# Nanobody notebook: substitutions against a *Clostridium kluyveri* thioesterase

The target was a predicted thioesterase from *Clostridium kluyveri*, possibly one domain of the full protein. The site posed a mixed chemical problem. Its strands offered the polar side chains N81, N109 and N111 beside greasy I99, while a neighboring loop placed acidic E117 close to aromatic F119. A binder had to cover the hydrophobic residues without leaving the amides or the charge poorly matched.

Every structure and every binding outcome here was computed from modeled complexes; none was measured. Residues are numbered sequentially along each chain.

Target sequence: MDYKKLIEKRNKPGDFATDIGVKILEIREGYACGELLIKKVHINPINAVHGGVIFTFADMVGASSTAFCENRVATLNGTINFLNAAIGVEKLIAEASVIKHGKNTMVVNVNITDEKETFVASTTFTYYILKKMKITFEDEN

The binder was a nanobody (VHH), the first baseline.

Starting nanobody: QVQLQESGGGLVQAGGSLRLSCAVSGIDFDGAYLYWYRQAPGKQRELVAIIDKKGKIGYADSAKGRFTISRDNTKNTVYLQMDNLKPEDTAVYYCNAQSRSGSYWGQGTQVTVSS

Computed backbone of the complex, before any changes:
């Protein structure tokens, strides 16, 4: 798997996550890391990052950590625990680790911190492995 | 075999303290994320605290200022010091270890706080 090429593909505009500014920084086996530079559109009137933005960020980075299976995945469920409000932060950092690789599913933990390493959220996602949809760099046949 | 064994639960009066321990074997403890969860009767299991492999700590709002998570990598043990306990802290407390090999749960320890 060429992870550099995959990162470039996943950072292309035109998807909800990338259009809000999610950027994948690293992909390796069972791991991914990403960042989100905080802009006015991400925050509410008290300067706190919206929970839905954090969820989307975690989901995109979490899905990227599953790329080593060489199949596309679909989010089956996700849970999020908000630990500290992200008020006045410059960026968020997501670190995703695959913690279970089942026959049809993967369980992924994604922890979100700010630029000062303060925990913002801890998340768990379950991804369904789409065994008929391999990750390729070509269009569907 | 991965084993997680909680201890230190019990009955305590409001305002009291307890220290929970979770001994972990069968995984790379030093590389694991360690969590405390709790579940009160009729409620969903909720996160209480997290400590990562570098010792960075997060607390749920219900725990901030009263509970302290710590880890001892020489004993492969994670702790939850619970101070100024309230009746609403009554729950079964679970430890959870997440590593590259999987996510593992203890069987839980009962904490009961009487008024």
């Amino acid at each position: 798997m060429d992870y550099k090429k995959l990162i470039e593909k996943r950072n292309k505009p035109g998807d909800f996550a990338t259009d809000i500014g999610v950027k994948i920084l690293e992909i390796r086996e069972g791991y991914a890391c990403g960042e989100l530079l905080i802009k006015k559109v991400h925050i509410n009137p008290i300067n706190a990052v919206h929970g839905g933005v954090i969820f989307t960020f975690a989901d995109m980075v979490g899905a990227s950590s599953t790329a080593f299976c060489e199949n596309r995945v679909a989010t089956l469920n996700g849970t999020i625990n908000f630990l500290n409000a992200a008020i006045g932060v410059e960026k968020l950092i997501a670190e995703a680790s695959v913690i279970k690789h089942g026959k049809n599913t993967m369980v992924v933990n994604v922890n979100i911190t700010d630029e000062k390493e303060t925990f913002v959220a801890s998340t768990t996602f379950t991804y369904y492995i789409l065994k008929k949809m391999k990750i390729t760099f070509e269009d569907e046949n | 075999q991965v084993q997680l064994q909680e201890s230190g639960g019990g009955l305590v009066q409001a305002g009291g303290s307890l220290r929970l321990s979770c001994a972990v074997s069968g995984i790379d403890f030093d590389g694991a994320y360690l969590y405390w969860y709790r579940q009160a009767p009729g409620k969903q299991r909720e996160l209480v605290a997290i400590i990562d492999k570098k010792g960075k700590i997060g607390y749920a709002d219900s725990a901030k200022g009263r509970f302290t998570i710590s880890r001892d990598n020489t004993k492969n043990t994670v702790y939850l010091q619970m101070d100024n306990l309230k009746p609403e802290d009554t729950a079964v407390y679970y430890c959870n270890a997440q590593s590259r090999s999987g996510s593992y749960w203890g069987q839980g320890t009962q904490v009961t706080v009487s008024s």

In its modeled complex, CDR1 residues Y33 and Y35 hydrogen-bonded to target E95 and N109. In CDR2, I50 and D52 lay against F119, and K56 formed a salt bridge with E117. In CDR3, Q98 and S103 covered I99, and R100 hydrogen-bonded to the backbone of E29. Framework residues L47 and K64 reached N81, L83 and N84.

## D52N

This mutant made one substitution in CDR2, exchanging an acid for its neutral amide. Predicted binding was greatly improved, and N52 entered the baseline.

Both D52 and N52 lay against target F119. Around them, the salt bridge to E117 passed from K56 to K54, Y33 reached F119, and Y35 gained a hydrogen bond to N111. A backbone hydrogen bond between G102 and I99 was lost. Removing a negative charge from the neighborhood of acidic E117 probably helped.

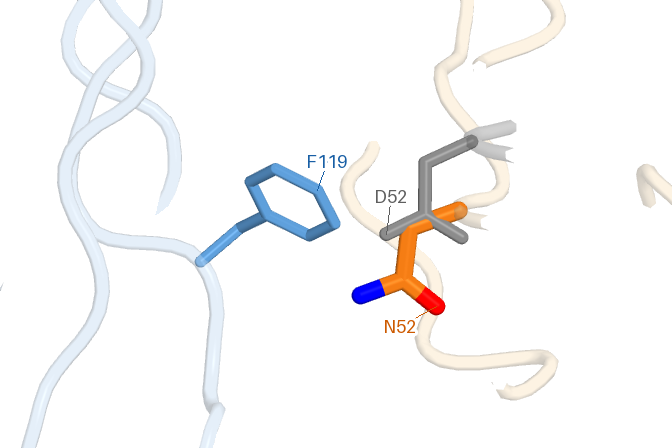
D52N beside target residue F119, with the old side chain in gray, the new one in orange and the target in blue. Only one of the repeated predictions is pictured each time, with dashes for its possible hydrogen bonds; the text goes by what most predictions agree on, which may be fewer bonds.

## D30S, I57T, S99T and S103A

This mutant changed D30 in CDR1, I57 in CDR2, and S99 and S103 in CDR3. Together the substitutions were predicted to be neutral, and the baseline was kept without them.

Positions 30 and 99 had no steady target contact before or after. At 57, isoleucine and threonine alike only grazed F119, and at 103 alanine covered I99 much as serine had. The likely reason for the flat result is that the contacts near these positions hardly changed.

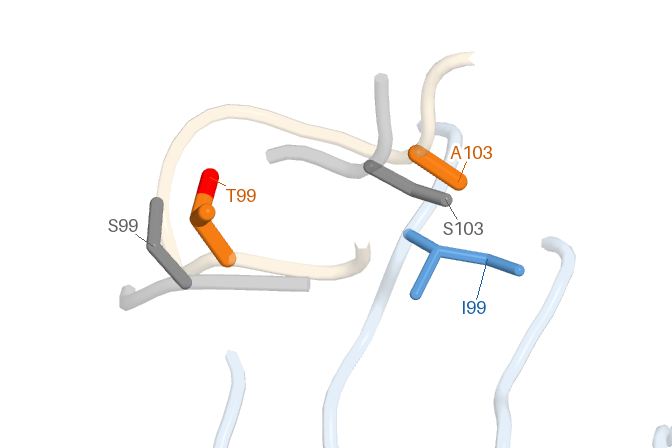
S103A and S99T, shown with target residue I99.

## Y33I, G55S, I57S and Q98H

Here Y33 in CDR1, G55 and I57 in CDR2, and Q98 in CDR3 were all replaced. The mutant was expected to be a stronger binder, by a plain margin, and all four substitutions joined the baseline.

The contacts did not explain the gain. Y33 had hydrogen-bonded to target E95 and rested on N111 and F119; I33 kept only a marginal touch on N111. Q98 had covered I99 and N109, whereas H98 covered I99 alone. Position 55 remained free of the target, and position 57 still only brushed F119. Nearby, K54 now lay along E117 in place of K56. With four substitutions made at once, none could be credited individually.

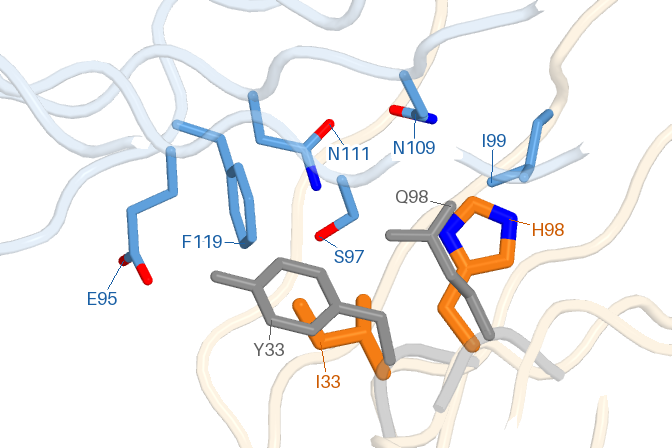
Q98H and Y33I, with target residues E95, S97, I99, N109, N111 and F119.

## D28T, N52D and S57I

This mutant altered D28 in CDR1 and returned two CDR2 positions, 52 and 57, to their starting residues. The set was predicted to be strongly deleterious, so the baseline stood.

D52 still lay against F119, I57 touched it only lightly, and position 28 met nothing on the target. The notable loss was at K54, which gave up both its packing and its salt bridge with E117, while K64 gained a hydrogen bond to N84. A restored acid at 52 may have competed for the lysine's positive charge, though this set could not separate the three substitutions.

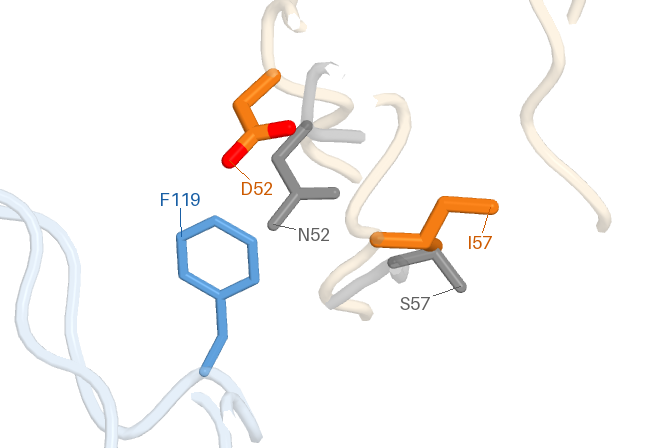
N52D and S57I near target residue F119.

## I33T, I50Y, N52I and G58Q

One CDR1 residue, I33, and three CDR2 residues, I50, N52 and G58, were exchanged. Predicted binding was sharply reduced, and the baseline did not change.

I50 and N52 had both rested on target F119, with G58 at its edge and I33 just reaching N111. The mutant's complex could not be placed reliably, so its new contacts were unknown. Bulkier side chains at 50 and 58 may have crowded the surface around F119, but the set left the cause unresolved.

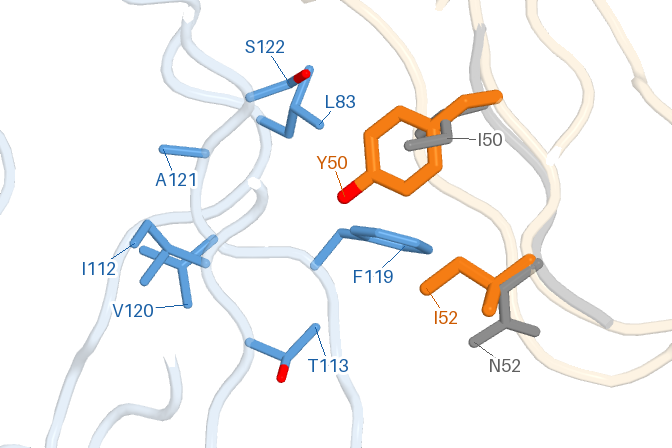
N52I and I50Y laid onto the earlier design's pose, with target residues L83, I112, T113, F119, V120, A121 and S122.

## N52S, K54R, G58N and H98N

The substitutions fell at N52, K54 and G58 in CDR2 and H98 in CDR3. This mutant was expected to be a much weaker binder, and the baseline was retained.

In the baseline, N52 lay on F119, K54 both packed on and formed a salt bridge with E117, G58 skimmed F119, and H98 covered I99. No dependable arrangement emerged for the replacements. K54R preserved the positive charge, so lost charge was an unlikely cause; the other three substitutions could not be told apart.

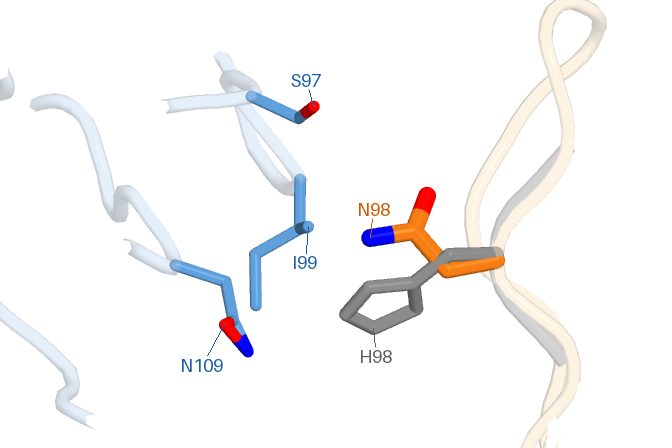
H98N laid onto the earlier design's pose, with target residues S97, I99 and N109.

## Y35T, I50T and Y59S

This mutant shortened three side chains: Y35 in CDR1, and I50 and Y59 in CDR2. Together they were predicted to be severely harmful and were not carried forward.

Y35 had hydrogen-bonded to target N111, I50 had covered F119, and Y59 had made slight contact with L83. The model offered no trustworthy position for the new residues. Losing two aromatic rings and a greasy side chain probably cost hydrophobic cover, although the share due to each was unknown.

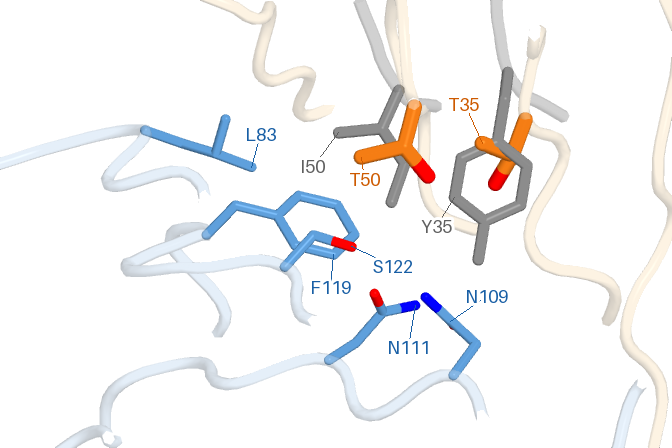
I50T and Y35T, with target residues L83, N109, N111, F119 and S122.

## K54G, G58S and S103D

K54 and G58 in CDR2 were replaced along with S103 in CDR3. Predicted binding was again much reduced, leaving the baseline as it was.

K54 had held target E117 through packing and a salt bridge, G58 had sat at the margin of F119, and S103 had rested on I99. The altered complex was too uncertain to read. Glycine at 54 could not replace the lysine's charge, a plausible contributor among three candidates.

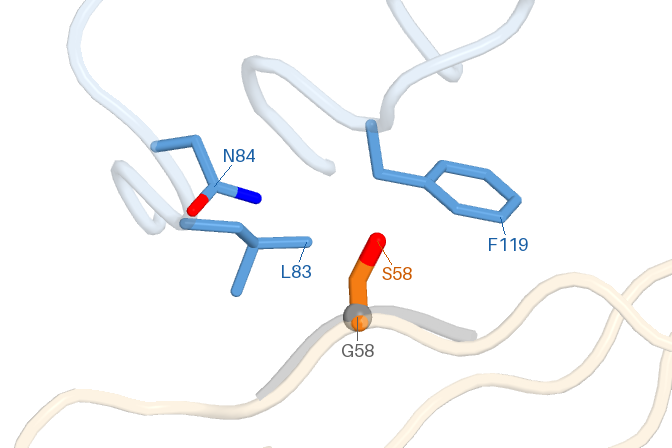
G58S laid onto the earlier design's pose, with target residues L83, N84 and F119.

## G58N

This mutant tested a single CDR2 substitution, giving glycine a polar amide side chain. It was predicted to be highly deleterious, and G58 stayed in the baseline.

G58 had only skimmed target F119, and N58 could not be positioned with confidence. The larger, polar side chain may have fitted poorly beside the aromatic ring. Because nothing else changed, G58N alone was enough for a large predicted loss, which may also account for much of the earlier result that included it.

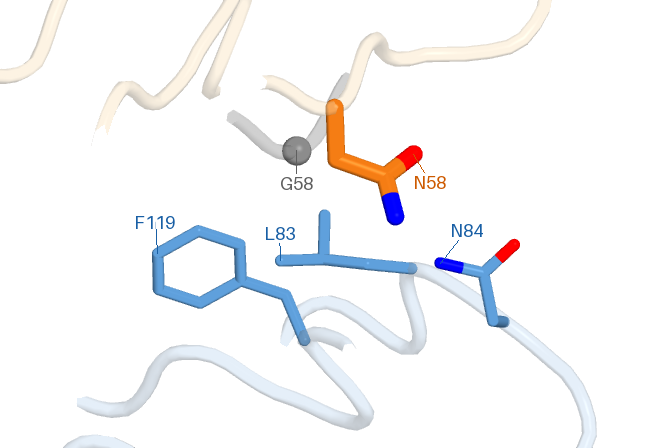
G58N, with target residues L83, N84 and F119.

## A32V, K53P and G58A

This mutant combined A32V in CDR1 with K53P and G58A in CDR2. It was expected to be a stronger binder by a clear margin, and all three substitutions were adopted into the baseline.

Positions 32 and 53 had no steady target contact before or after. At 58, the glycine's glancing touch on F119 became packing of A58 against both L83 and F119. The backbone of S103 also gained a hydrogen bond with the backbone of I99. A small, nonpolar methyl probably suited this greasy spot, but A32V and K53P might have contributed as well.

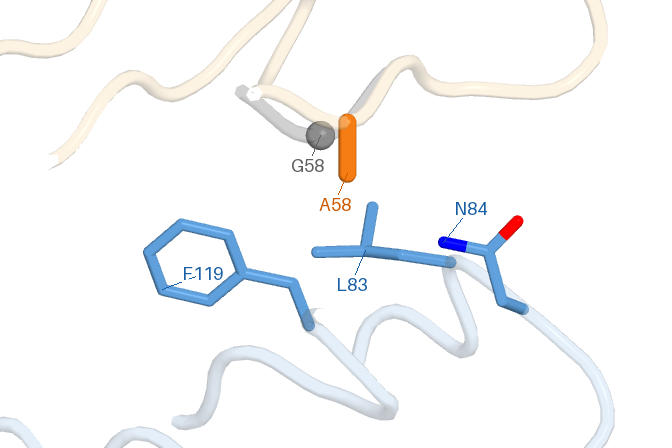
G58A, with target residues L83, N84 and F119.

## I51G

A lone CDR2 substitution removed the whole side chain of I51. Predicted binding fell steeply, and I51 was retained.

I51 had made no steady contact with the target, so no lost contact could explain the result. No reliable pose was obtained for G51. Glycine is flexible and lacks a hydrophobic side chain, so the loop probably lost internal support.

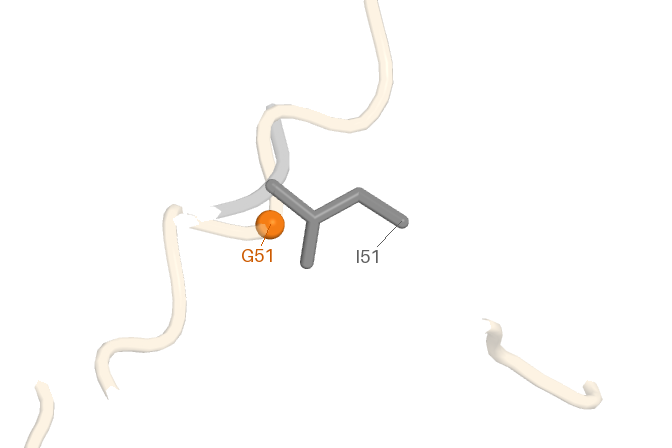
I51G laid onto the earlier design's pose, where no target residue was close enough to be drawn.

## I50V

This CDR2 substitution trimmed one carbon from a hydrophobic side chain. The change was predicted to be strongly harmful, and I50 remained in the baseline.

V50 still rested on target F119, as I50 had. Elsewhere, H98 gained a hydrogen bond to N109, while S103 lost its backbone hydrogen bond with I99. The smaller side chain may have filled the space near F119 less well, but the contacts did not fully account for so large a drop.

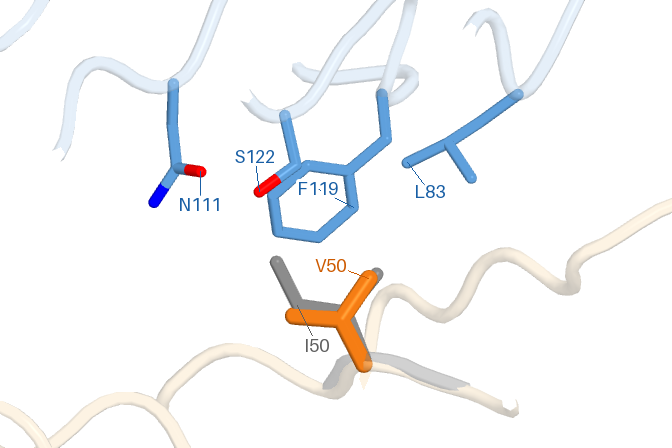
I50V, with target residues L83, N111, F119 and S122.

## A58M, R100V and S103D

A58 in CDR2 was enlarged, while R100 and S103 in CDR3 were replaced. The mutant was expected to be a far weaker binder, and none of its substitutions was kept.

A58 had packed on target L83 and F119. S103 had covered I99 and shared a backbone hydrogen bond with it, while R100 had sat near like-charged R28. The new complex had no dependable pose. R100V removed that unfavorable charge pairing, yet any benefit was outweighed; methionine's bulk at 58 was one possible reason.

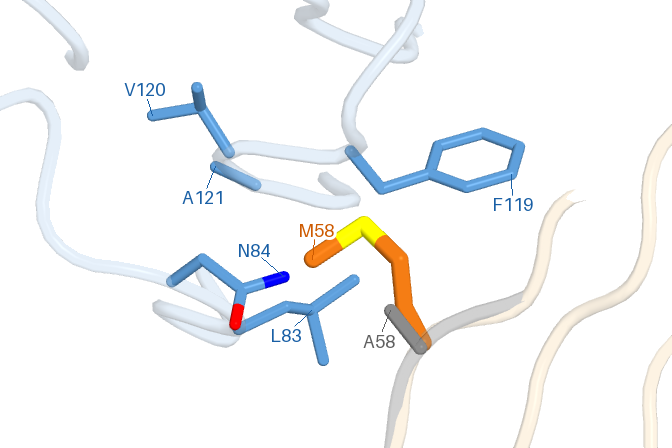
A58M laid onto the earlier design's pose, with target residues L83, N84, F119, V120 and A121.

## N52D

This mutant returned the CDR2 amide to an acid, with no other change. Predicted binding was greatly reduced, and N52 was kept.

D52 still packed on target F119 but now lay close to E117, which carries the same negative charge. H98 gained a hydrogen bond to N109, and S103 lost its backbone hydrogen bond with I99. Repulsion between the two acids was the likeliest reason, in keeping with the gain first seen for D52N.

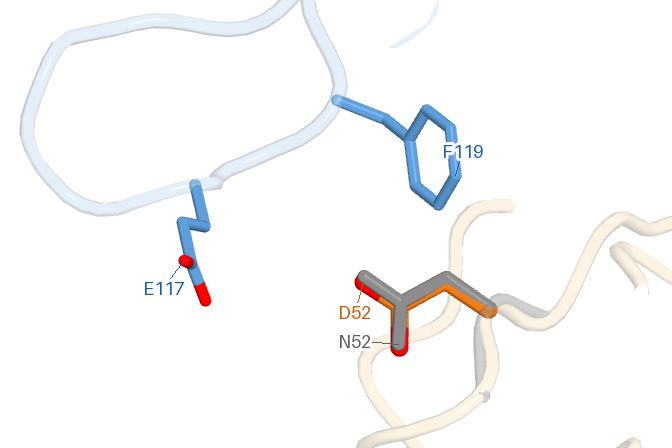
N52D, with target residues E117 and F119.

## I33F, Y35R and I50T

Two CDR1 residues, I33 and Y35, and one CDR2 residue, I50, were substituted. The combination was predicted to be markedly deleterious, and the baseline was unchanged.

I33 had lightly touched target N111 and F119, Y35 had hydrogen-bonded to N109 and N111, and I50 had covered F119. The replacements could not be placed with confidence. Polar threonine was probably a poor substitute for isoleucine against F119, but the effects of the three were inseparable.

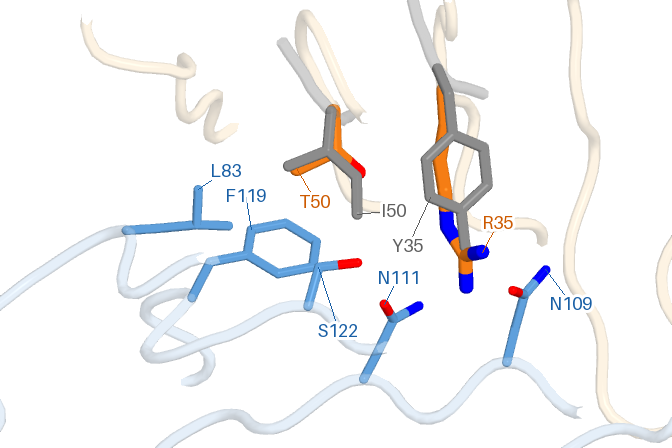
Y35R and I50T, with target residues L83, N109, N111, F119 and S122.

## The best design

The overall best was the A32V, K53P and G58A mutant, which also carried D52N, Y33I, G55S, I57S and Q98H. Its predicted binding was greatly improved over the starting nanobody, though its modeled interface earned only moderate confidence.

Final nanobody: QVQLQESGGGLVQAGGSLRLSCAVSGIDFDGVILYWYRQAPGKQRELVAIINPKSKSAYADSAKGRFTISRDNTKNTVYLQMDNLKPEDTAVYYCNAHSRSGSYWGQGTQVTVSS

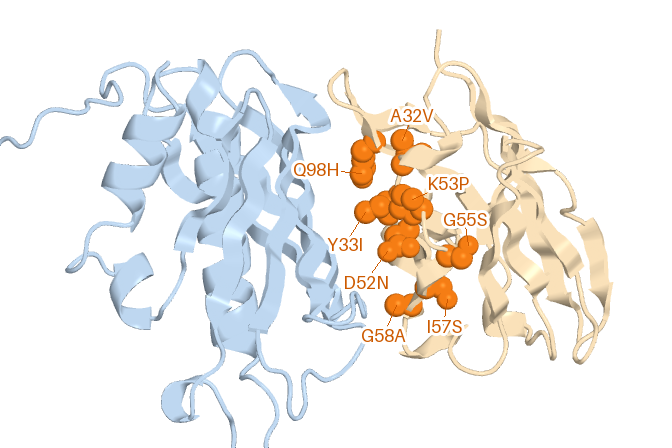
The whole final complex, with the target in pale blue, the binder in pale orange and the side chains that differ from the start as orange spheres.

## What this target wants from a binder

The predictions favor a CDR2 that is hydrophobic where it meets target F119 and positive where it meets E117. Position 50 is best left as isoleucine, since even valine alone brought a large predicted loss. Position 52 favors neutral asparagine over aspartate, the clearest lesson because it was tested alone in both directions. Position 58 favors a very small residue: alanine arrived with a gain, whereas asparagine alone was strongly unfavorable. I51 deserves protection despite never touching the target.

Other lessons are less certain because the substitutions came in groups. Lysine at 54 suits E117, and replacing it belonged only to losing sets. Y35 appears worth keeping for its hydrogen bonds to N109 and N111. In CDR3, H98 and S103 cover I99; alanine at 103 was tolerated within a neutral set, while aspartate appeared only in poor ones. Isoleucine at 33 came with a gain that its contacts did not explain.

The predictions therefore advise against adding acid near E117, putting bulk or polar amides at 58, or trimming the hydrophobic cover over F119.